The target was the peptidase M48 domain-containing protein from Rhodophyticola porphyridii.

Target sequence: MNAYAAQMNASLTFLYLHELAHHTLGHLESGNRTLSISREQEAAADRWAIRIMVESDLAAPAAALPMMRFLVLLGGETLEDERRSTHPLGMRRMRDSMRYAAELHRRRGDHELADETLDAMEAAEEFMP

Starting binder: MSREELREAVRENFRELRRAGPEVSPEVKREIFERLRERYRKMPPFSRPIEIELELLEEEMNR

A model of the two together, with the target as the first chain:
Amino acid sequence: MNAYAAQMNASLTFLYLHELAHHTLGHLESGNRTLSISREQEAAADRWAIRIMVESDLAAPAAALPMMRFLVLLGGETLEDERRSTHPLGMRRMRDSMRYAAELHRRRGDHELADETLDAMEAAEEFMP
Amino acid sequence: MSREELREAVRENFRELRRAGPEVSPEVKREIFERLRERYRKMPPFSRPIEIELELLEEEMNR
Repeated sequence: MNAYAAQMNASLTFLYLHELAHHTLGHLESGNRTLSISREQEAAADRWAIRIMVESDLAAPAAALPMMRFLVLLGGETLEDERRSTHPLGMRRMRDSMRYAAELHRRRGDHELADETLDAMEAAEEFMP
Repeated sequence: MSREELREAVRENFRELRRAGPEVSPEVKREIFERLRERYRKMPPFSRPIEIELELLEEEMNR
């Protein structure tokens, strides 16, 4: 499979599972709209999606990195105060997701894949404005 | 990569999600795809991979 297609498919898989996580974790009930809760709910959905990707051997989380940055920022919540941050909220979520993915890879004995995941994350951070 | 090859790669990805991913009711699947469609609409128009993904999201919603 072409690397570009693999990256697009990993991004789609992550976004699909992320949205499913909101349903599964009860985030879509009325009245659950505070900024603090929304941020925690987004992080929980990210981790849930990453766990399913790793445990079910779906697309590799690191392959989603190039598009995840772009897609998360474009589809992110408008409640963030970005005027005070040089790092968008999507960057923190991307970094935390890759750290979690690497942790899961290590728990499964996939140490080379864990190292590759963290290397990819660090490379992606170096090209951030 | 040709447009058709990319389309087949995305179709295979949906097959893999149906086979290996969590079970999802038709109602929940529709809600998810509507949310994904909204996210993709905010992306730059005329990007070939995004257009193909939107097309196949619609196809998957109608299964």

All structures and binding outcomes here came from prediction, and none was measured.

## Step 1: binder positions 21 and 47

Valine in place of Gly21, with alanine in place of Ser47, was a predicted gain for binding. Neither old residue had a steady contact. Val21, in a loop, settled against target Leu20, and Ala47 met target Phe70, although binder Pro22 lost its packing. Covering these hydrophobic side chains may have helped, and both swaps entered the template, the best design so far.

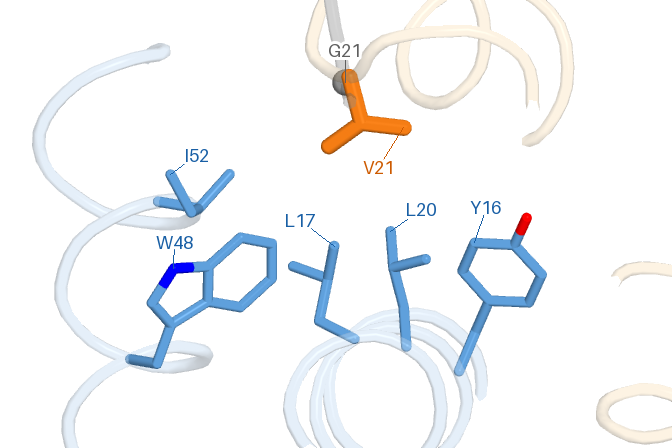
Valine in place of Gly21 near target Leu17 and Leu20, with the old side chain gray, the new one orange and target residues blue. Throughout, dashed lines are the polar contacts of just the one model drawn; the description keeps to bonds found in a majority of the models.

## Step 2: binder positions 31 and 50

Applied to the template, methionines in place of Glu31 and Ile50 were binding-neutral in the model. Met31 reached target Leu28, whereas the glutamate had only grazed target His23 and Arg33. Position 50 had no steady contact either way. Neither swap was kept.

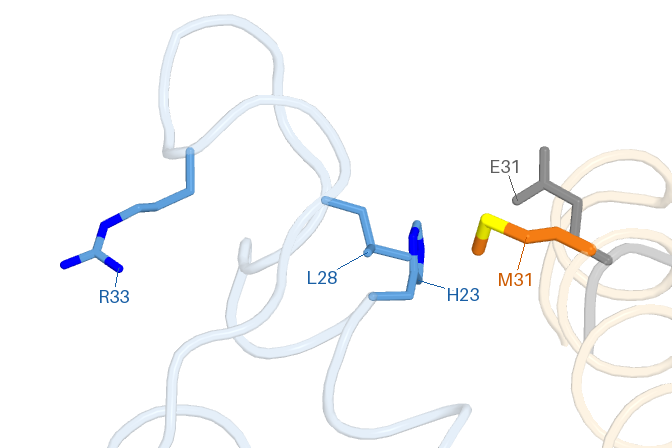
Methionine in place of Glu31, with target His23, Leu28 and Arg33.

## Step 3: binder positions 16 and 53

Arginine in place of Glu16, with phenylalanine in place of Glu53, was predicted to benefit binding. Glu16 had only brushed target Leu58; the arginine lay against it and hydrogen-bonded to the backbone of target Asp57 and Leu58. Position 53 moved from target Met8 and Leu12 to Leu12 and Tyr16. Arginine's reach and hydrogen-bond donors plausibly suited that loop, though neither swap was tested alone. Both joined the template.

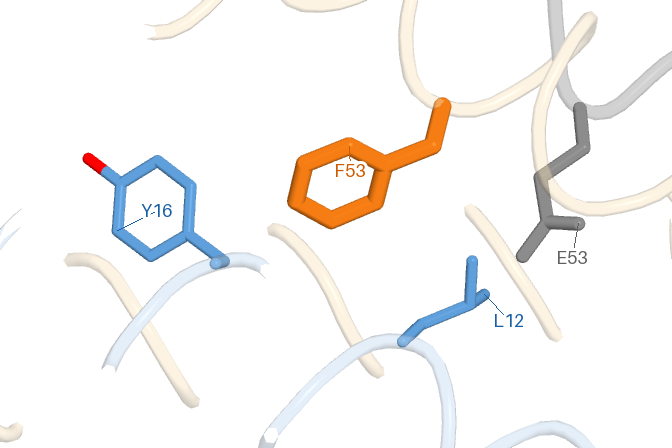
Phenylalanine in place of Glu53, with target Leu12 and Tyr16.

## Step 4: binder positions 9 and 34

With phenylalanine in place of Ala9 and arginine in place of Glu34, computed affinity came out ahead of the template. The larger Phe9 reached target Met1, while position 34 still had no steady contact. The binder also shifted, bringing its Phe14 onto target Asn9 and Leu12 and its Phe33 onto target Tyr16, so the gain may have reflected the new seating. Both swaps were carried forward.

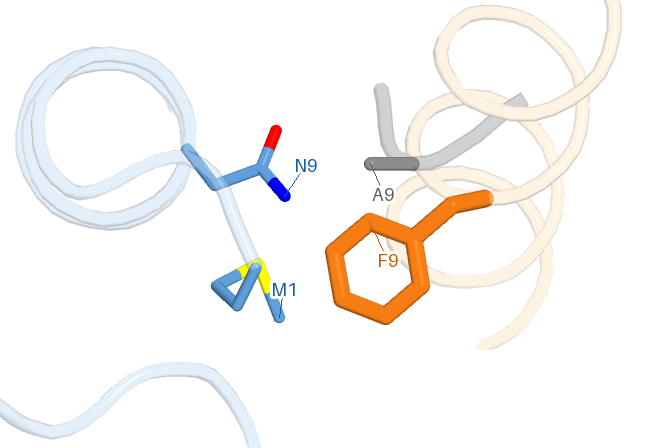
Phenylalanine in place of Ala9, with target Met1 and Asn9.

## Step 5: binder positions 13 and 53

Glycine in place of Asn13, with asparagine in place of Phe53, was predicted to be binding-neutral. Position 13 largely let go of target Asn9, and position 53 gave up its packing on target Tyr4, Ala5 and Met8. The contacts did not explain why this cost nothing. The template stood.

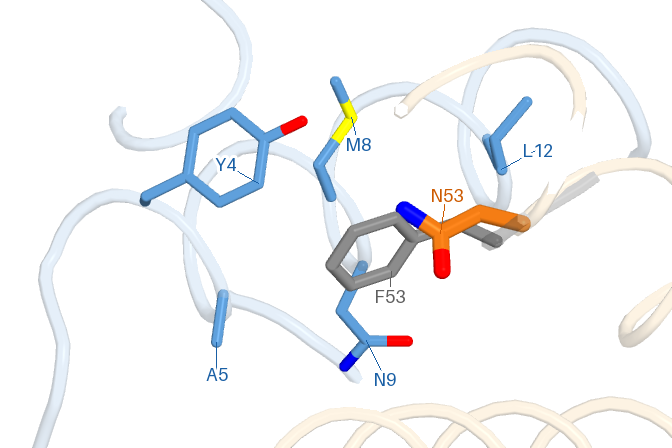
Asparagine in place of Phe53, with target Tyr4, Ala5, Met8 and Leu12.

## Step 6: binder positions 50 and 54

Applied to the template, valine in place of Ile50 and tyrosine in place of Leu54 left modelled binding about level. Position 50 traded target Met8 and Leu12 for packing and a backbone hydrogen bond with target Tyr4. Tyr54 covered Leu12, which the leucine had scarcely reached, perhaps balancing the exchange. Neither was kept.

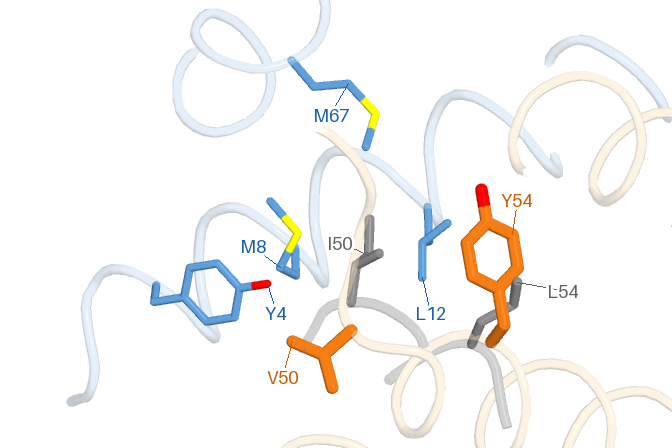
Valine in place of Ile50 and tyrosine in place of Leu54, with target Tyr4, Met8 and Leu12.

## Step 7: binder positions 46 and 57

Leucine in place of Phe46, with glutamate in place of Leu57, was predicted to be highly detrimental to binding. The binder shifted, and position 46 exchanged target Phe70 and a backbone hydrogen bond with target Tyr4 for target Met67. Glu57 lost the leucine's contact with target Tyr16. Both sites had rested on aromatic rings, which a smaller or charged side chain probably suited less well. The pair was dropped.

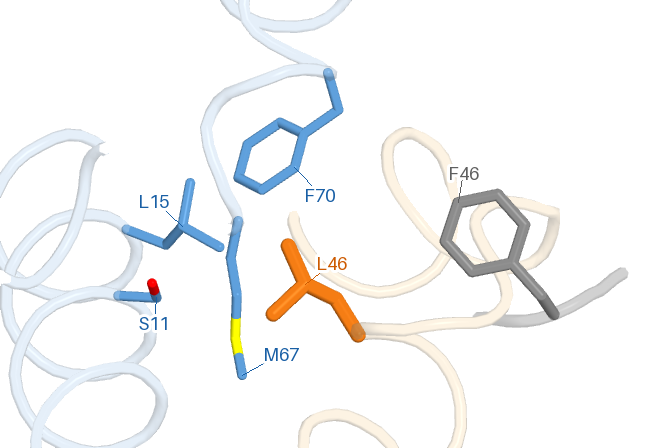
Leucine in place of Phe46, with target Met67 and Phe70.

## Step 8: binder positions 16 and 28

With serine in place of Arg16 and lysine in place of Val28, predicted affinity fell far behind the template. Serine, presumably too short, lost the hydrogen bond to the target Asp57 backbone and most contact with target Leu58. Lys28 still lay against target His23, but binder Arg35 lost its packing on target Glu19. Both swaps were discarded.

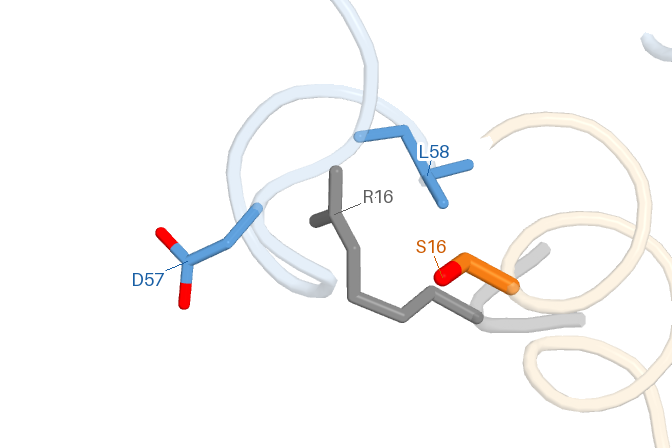
Serine in place of Arg16, with target Asp57 and Leu58.

## Step 9: binder positions 6 and 43

Phenylalanine in place of Leu6, with histidine in place of Met43, was binding-neutral by prediction. Position 6 stayed on target Ala5, and position 43 moved from target Phe70 and Leu71 to Leu74. This patch apparently tolerated a more polar neighbor. The template was unchanged.

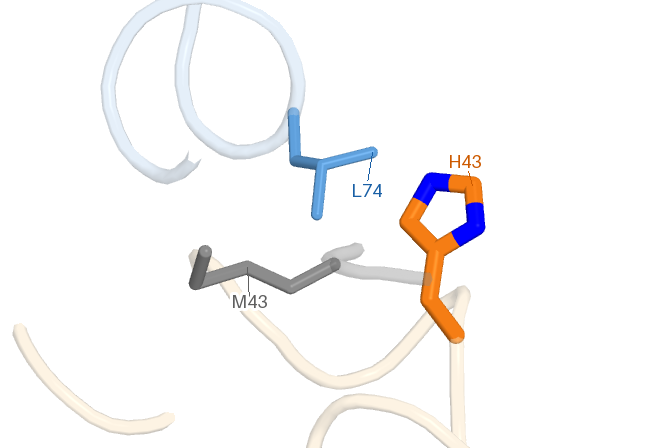
Histidine in place of Met43, with target Leu74.

## Step 10: binder positions 16 and 35

Applied to the template, tyrosine in place of Arg16 and glutamate in place of Arg35 strongly disfavored predicted binding. Tyr16 kept contact with target Leu58 but lost the backbone hydrogen bond. Glu35 put a negative charge beside target Glu19, where arginine had formed a salt bridge, so repulsion probably contributed. The binder shifted, and its Leu57 and Met61 left target Tyr16. Neither swap survived.

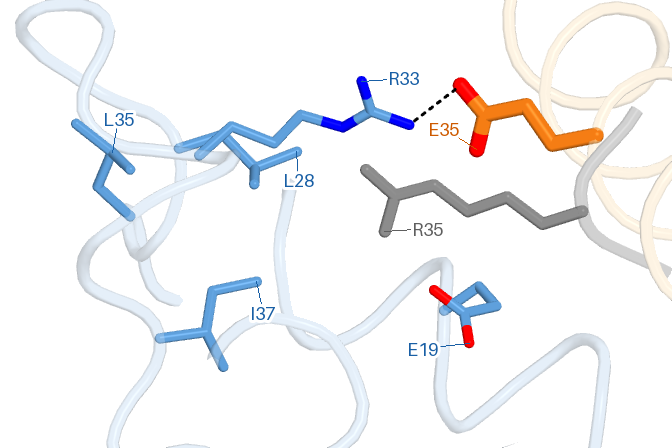
Glutamate in place of Arg35, with target Glu19, Leu28 and Arg33.

## Step 11: binder positions 13 and 44

Glycines in place of Asn13 and Pro44 were predicted to be beneficial for binding. Position 13 mostly released target Asn9, and loop position 44 lost a faint touch on target Leu74. Elsewhere, binder Leu6, Leu36 and Ile50 gained target Tyr4, Glu19 and Met67, respectively, while other contacts lapsed. Added flexibility may have let the helices resettle, but the contacts gave no clear cause. Both glycines entered the template.

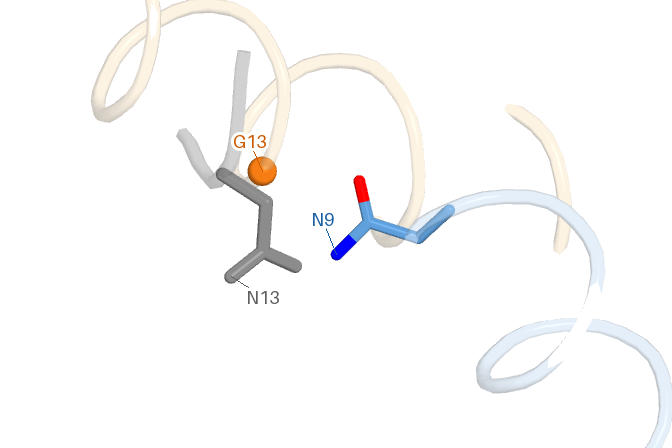
Glycine in place of Asn13, with target Asn9.

## Step 12: binder positions 17 and 32

With glycine in place of Leu17 and leucine in place of Ile32, modelled affinity came out far behind. Binder Leu17 had covered target Thr13, Tyr16 and Leu17, and glycine lost all three. Position 32 kept target Tyr16, Glu19 and Leu20, making the missing side chain in the first helix the likelier cause. The template stood.

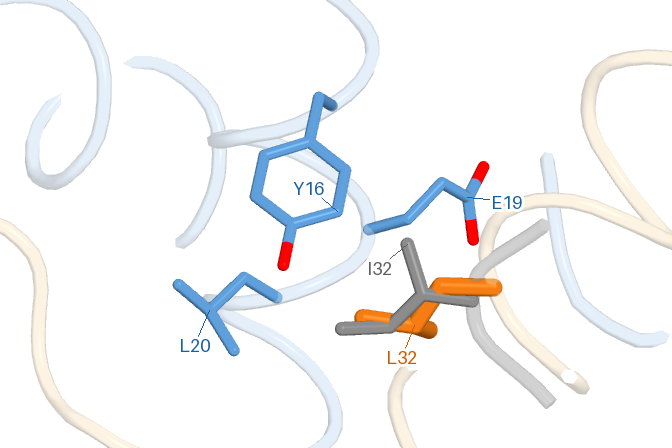
Leucine in place of Ile32, with target Tyr16, Glu19 and Leu20.

## Step 13: binder positions 35 and 61

Serines in place of Arg35 and Met61 were a large predicted loss for binding. Ser35 gave up the salt bridge with target Glu19 and contact with target Leu28, while Ser61 no longer reached target Tyr16. Short polar side chains apparently could not supply the charge or the nonpolar cover. Neither was kept.

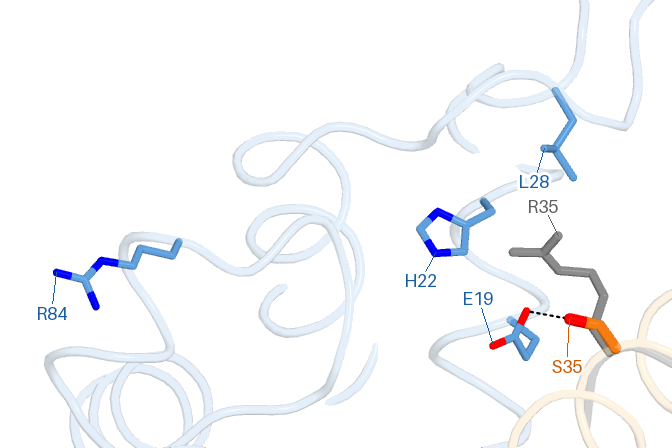
Serine in place of Arg35, with target Glu19 and Leu28.

## Step 14: binder positions 42 and 61

Applied to the template, alanine in place of Lys42 and asparagine in place of Met61 heavily disfavored computed binding. Lys42 had no steady contact, and alanine only skimmed target Phe70 and Leu74. Asn61 lost target Tyr16 just as serine had, suggesting that the ring needed a long nonpolar partner. The pair was set aside.

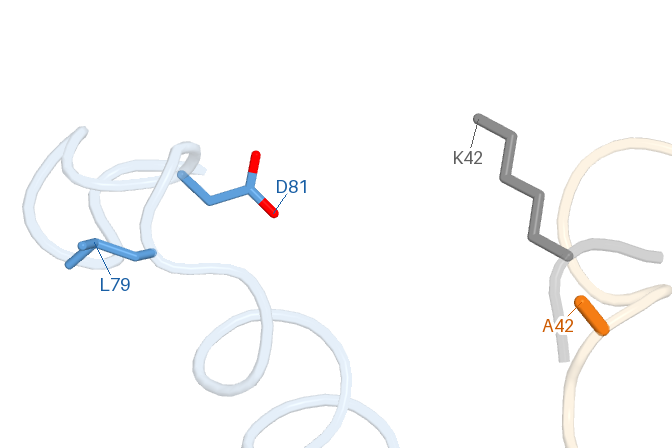
Alanine in place of Lys42, with target Leu79 and Asp81.

## Step 15: binder positions 9 and 14

Threonine in place of Phe9, with arginine in place of Phe14, was expected to be very detrimental to binding. Thr9 kept target Ala5 but traded Met1 for Asn9, and Arg14 lost the ring's contact with target Leu12. A charged side chain probably suited that leucine poorly, though either swap could have contributed. Both were dropped.

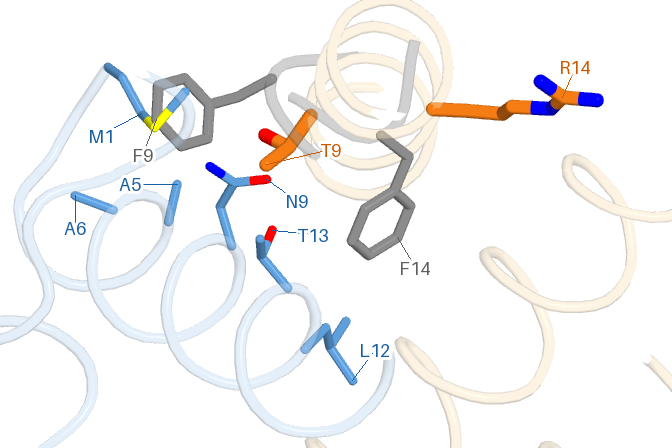
Threonine in place of Phe9 and arginine in place of Phe14, with target Met1, Ala5, Asn9 and Leu12.

## Step 16: binder positions 36 and 40

With threonine in place of Leu36 and proline in place of Tyr40, predicted affinity trailed the template by a wide margin. Leu36 had spanned target Leu15, Tyr16 and Glu19; threonine hardly reached even Glu19. Position 40 moved from target Leu15 to Leu74 as the binder shifted. Proline may also have distorted the second helix. The template stood.

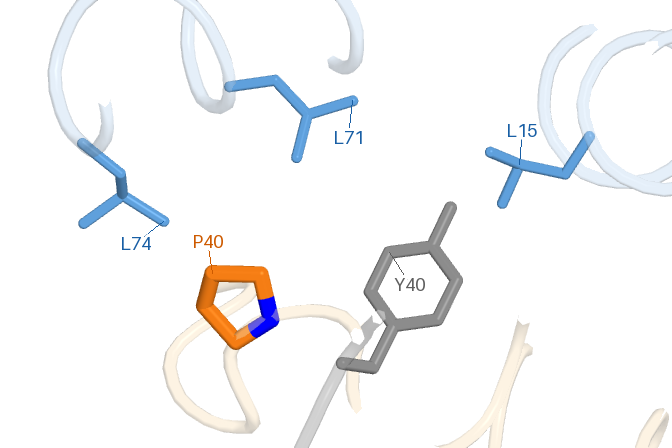
Proline in place of Tyr40, with target Leu15, Leu71 and Leu74.

## Step 17: binder positions 16 and 20

Proline in place of Arg16, with leucine in place of Ala20, was a predicted loss for binding. Leu20 kept target Leu58 and added target Ser56, but proline could not donate the hydrogen bond to the target Asp57 backbone and may have strained the first helix. Neither swap was retained.

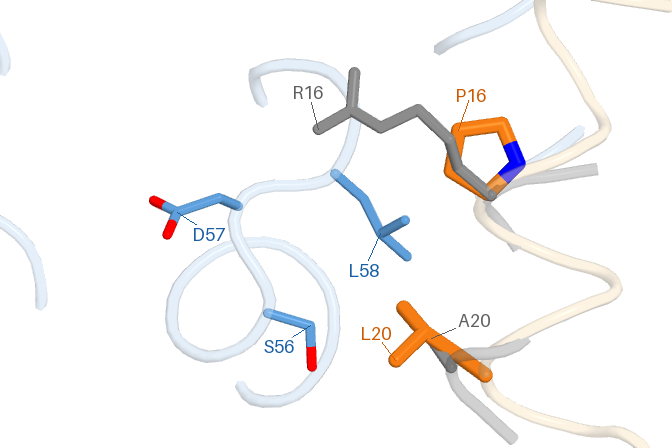
Proline in place of Arg16 and leucine in place of Ala20, with target Ser56, Asp57 and Leu58.

## Step 18: binder positions 43 and 53

Applied to the template, arginine in place of Met43 and methionine in place of Phe53 were binding-neutral in the prediction. Arg43 lost most of the packing on target Phe70, Leu71 and Leu74, and position 53 moved from target Tyr4 and Met8 to Leu12. Binder Pro45 and Phe46 picked up target Phe70 and Met67, perhaps compensating. Neither swap was kept.

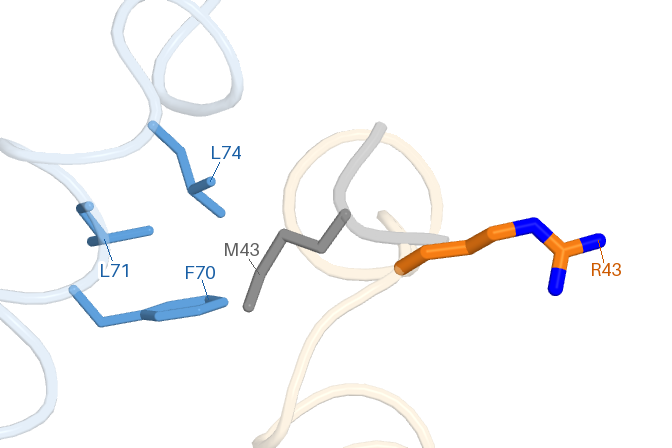
Arginine in place of Met43, with target Phe70, Leu71 and Leu74.

## The final design and the target's preferences

The best design was the template from step 11, carrying Phe9, Gly13, Arg16, Val21, Arg34, Gly44, Ala47 and Phe53. It had a confidently modelled interface and was predicted to bind far better than the start.

Final binder: MSREELREFVREGFRRLRRAVPEVSPEVKREIFRRLRERYRKMGPFARPIEIFLELLEEEMNR

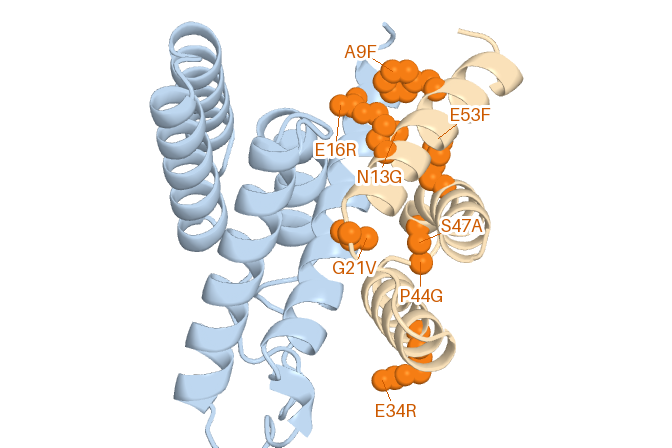
The final complex, with the target pale blue, the binder pale orange and side chains differing from the start as orange spheres.

The predictions favored broad hydrophobic cover of the target helix carrying Leu12, Leu15, Tyr16 and Leu20. Binder Leu17, Ile32, Phe33, Leu36, Leu57 and Met61 gathered around target Tyr16, with binder Phe14 on Leu12, Tyr40 on Leu15 and Val21 on Leu20. Binder Phe9 and Phe46 covered target Met1 and Phe70.

They also favored long, positive side chains: binder Arg35 and Arg39 paired with target Glu19, and binder Arg16 bonded to the target Asp57 backbone. Every variant replacing Arg16, Arg35 or Met61 fared worse, though swaps always came in pairs. Binder positions 43, 50 and 53 were more forgiving. The predictions argued against small or polar replacements in the hydrophobic cover, negative charge facing target Glu19, and proline within the contacting helices.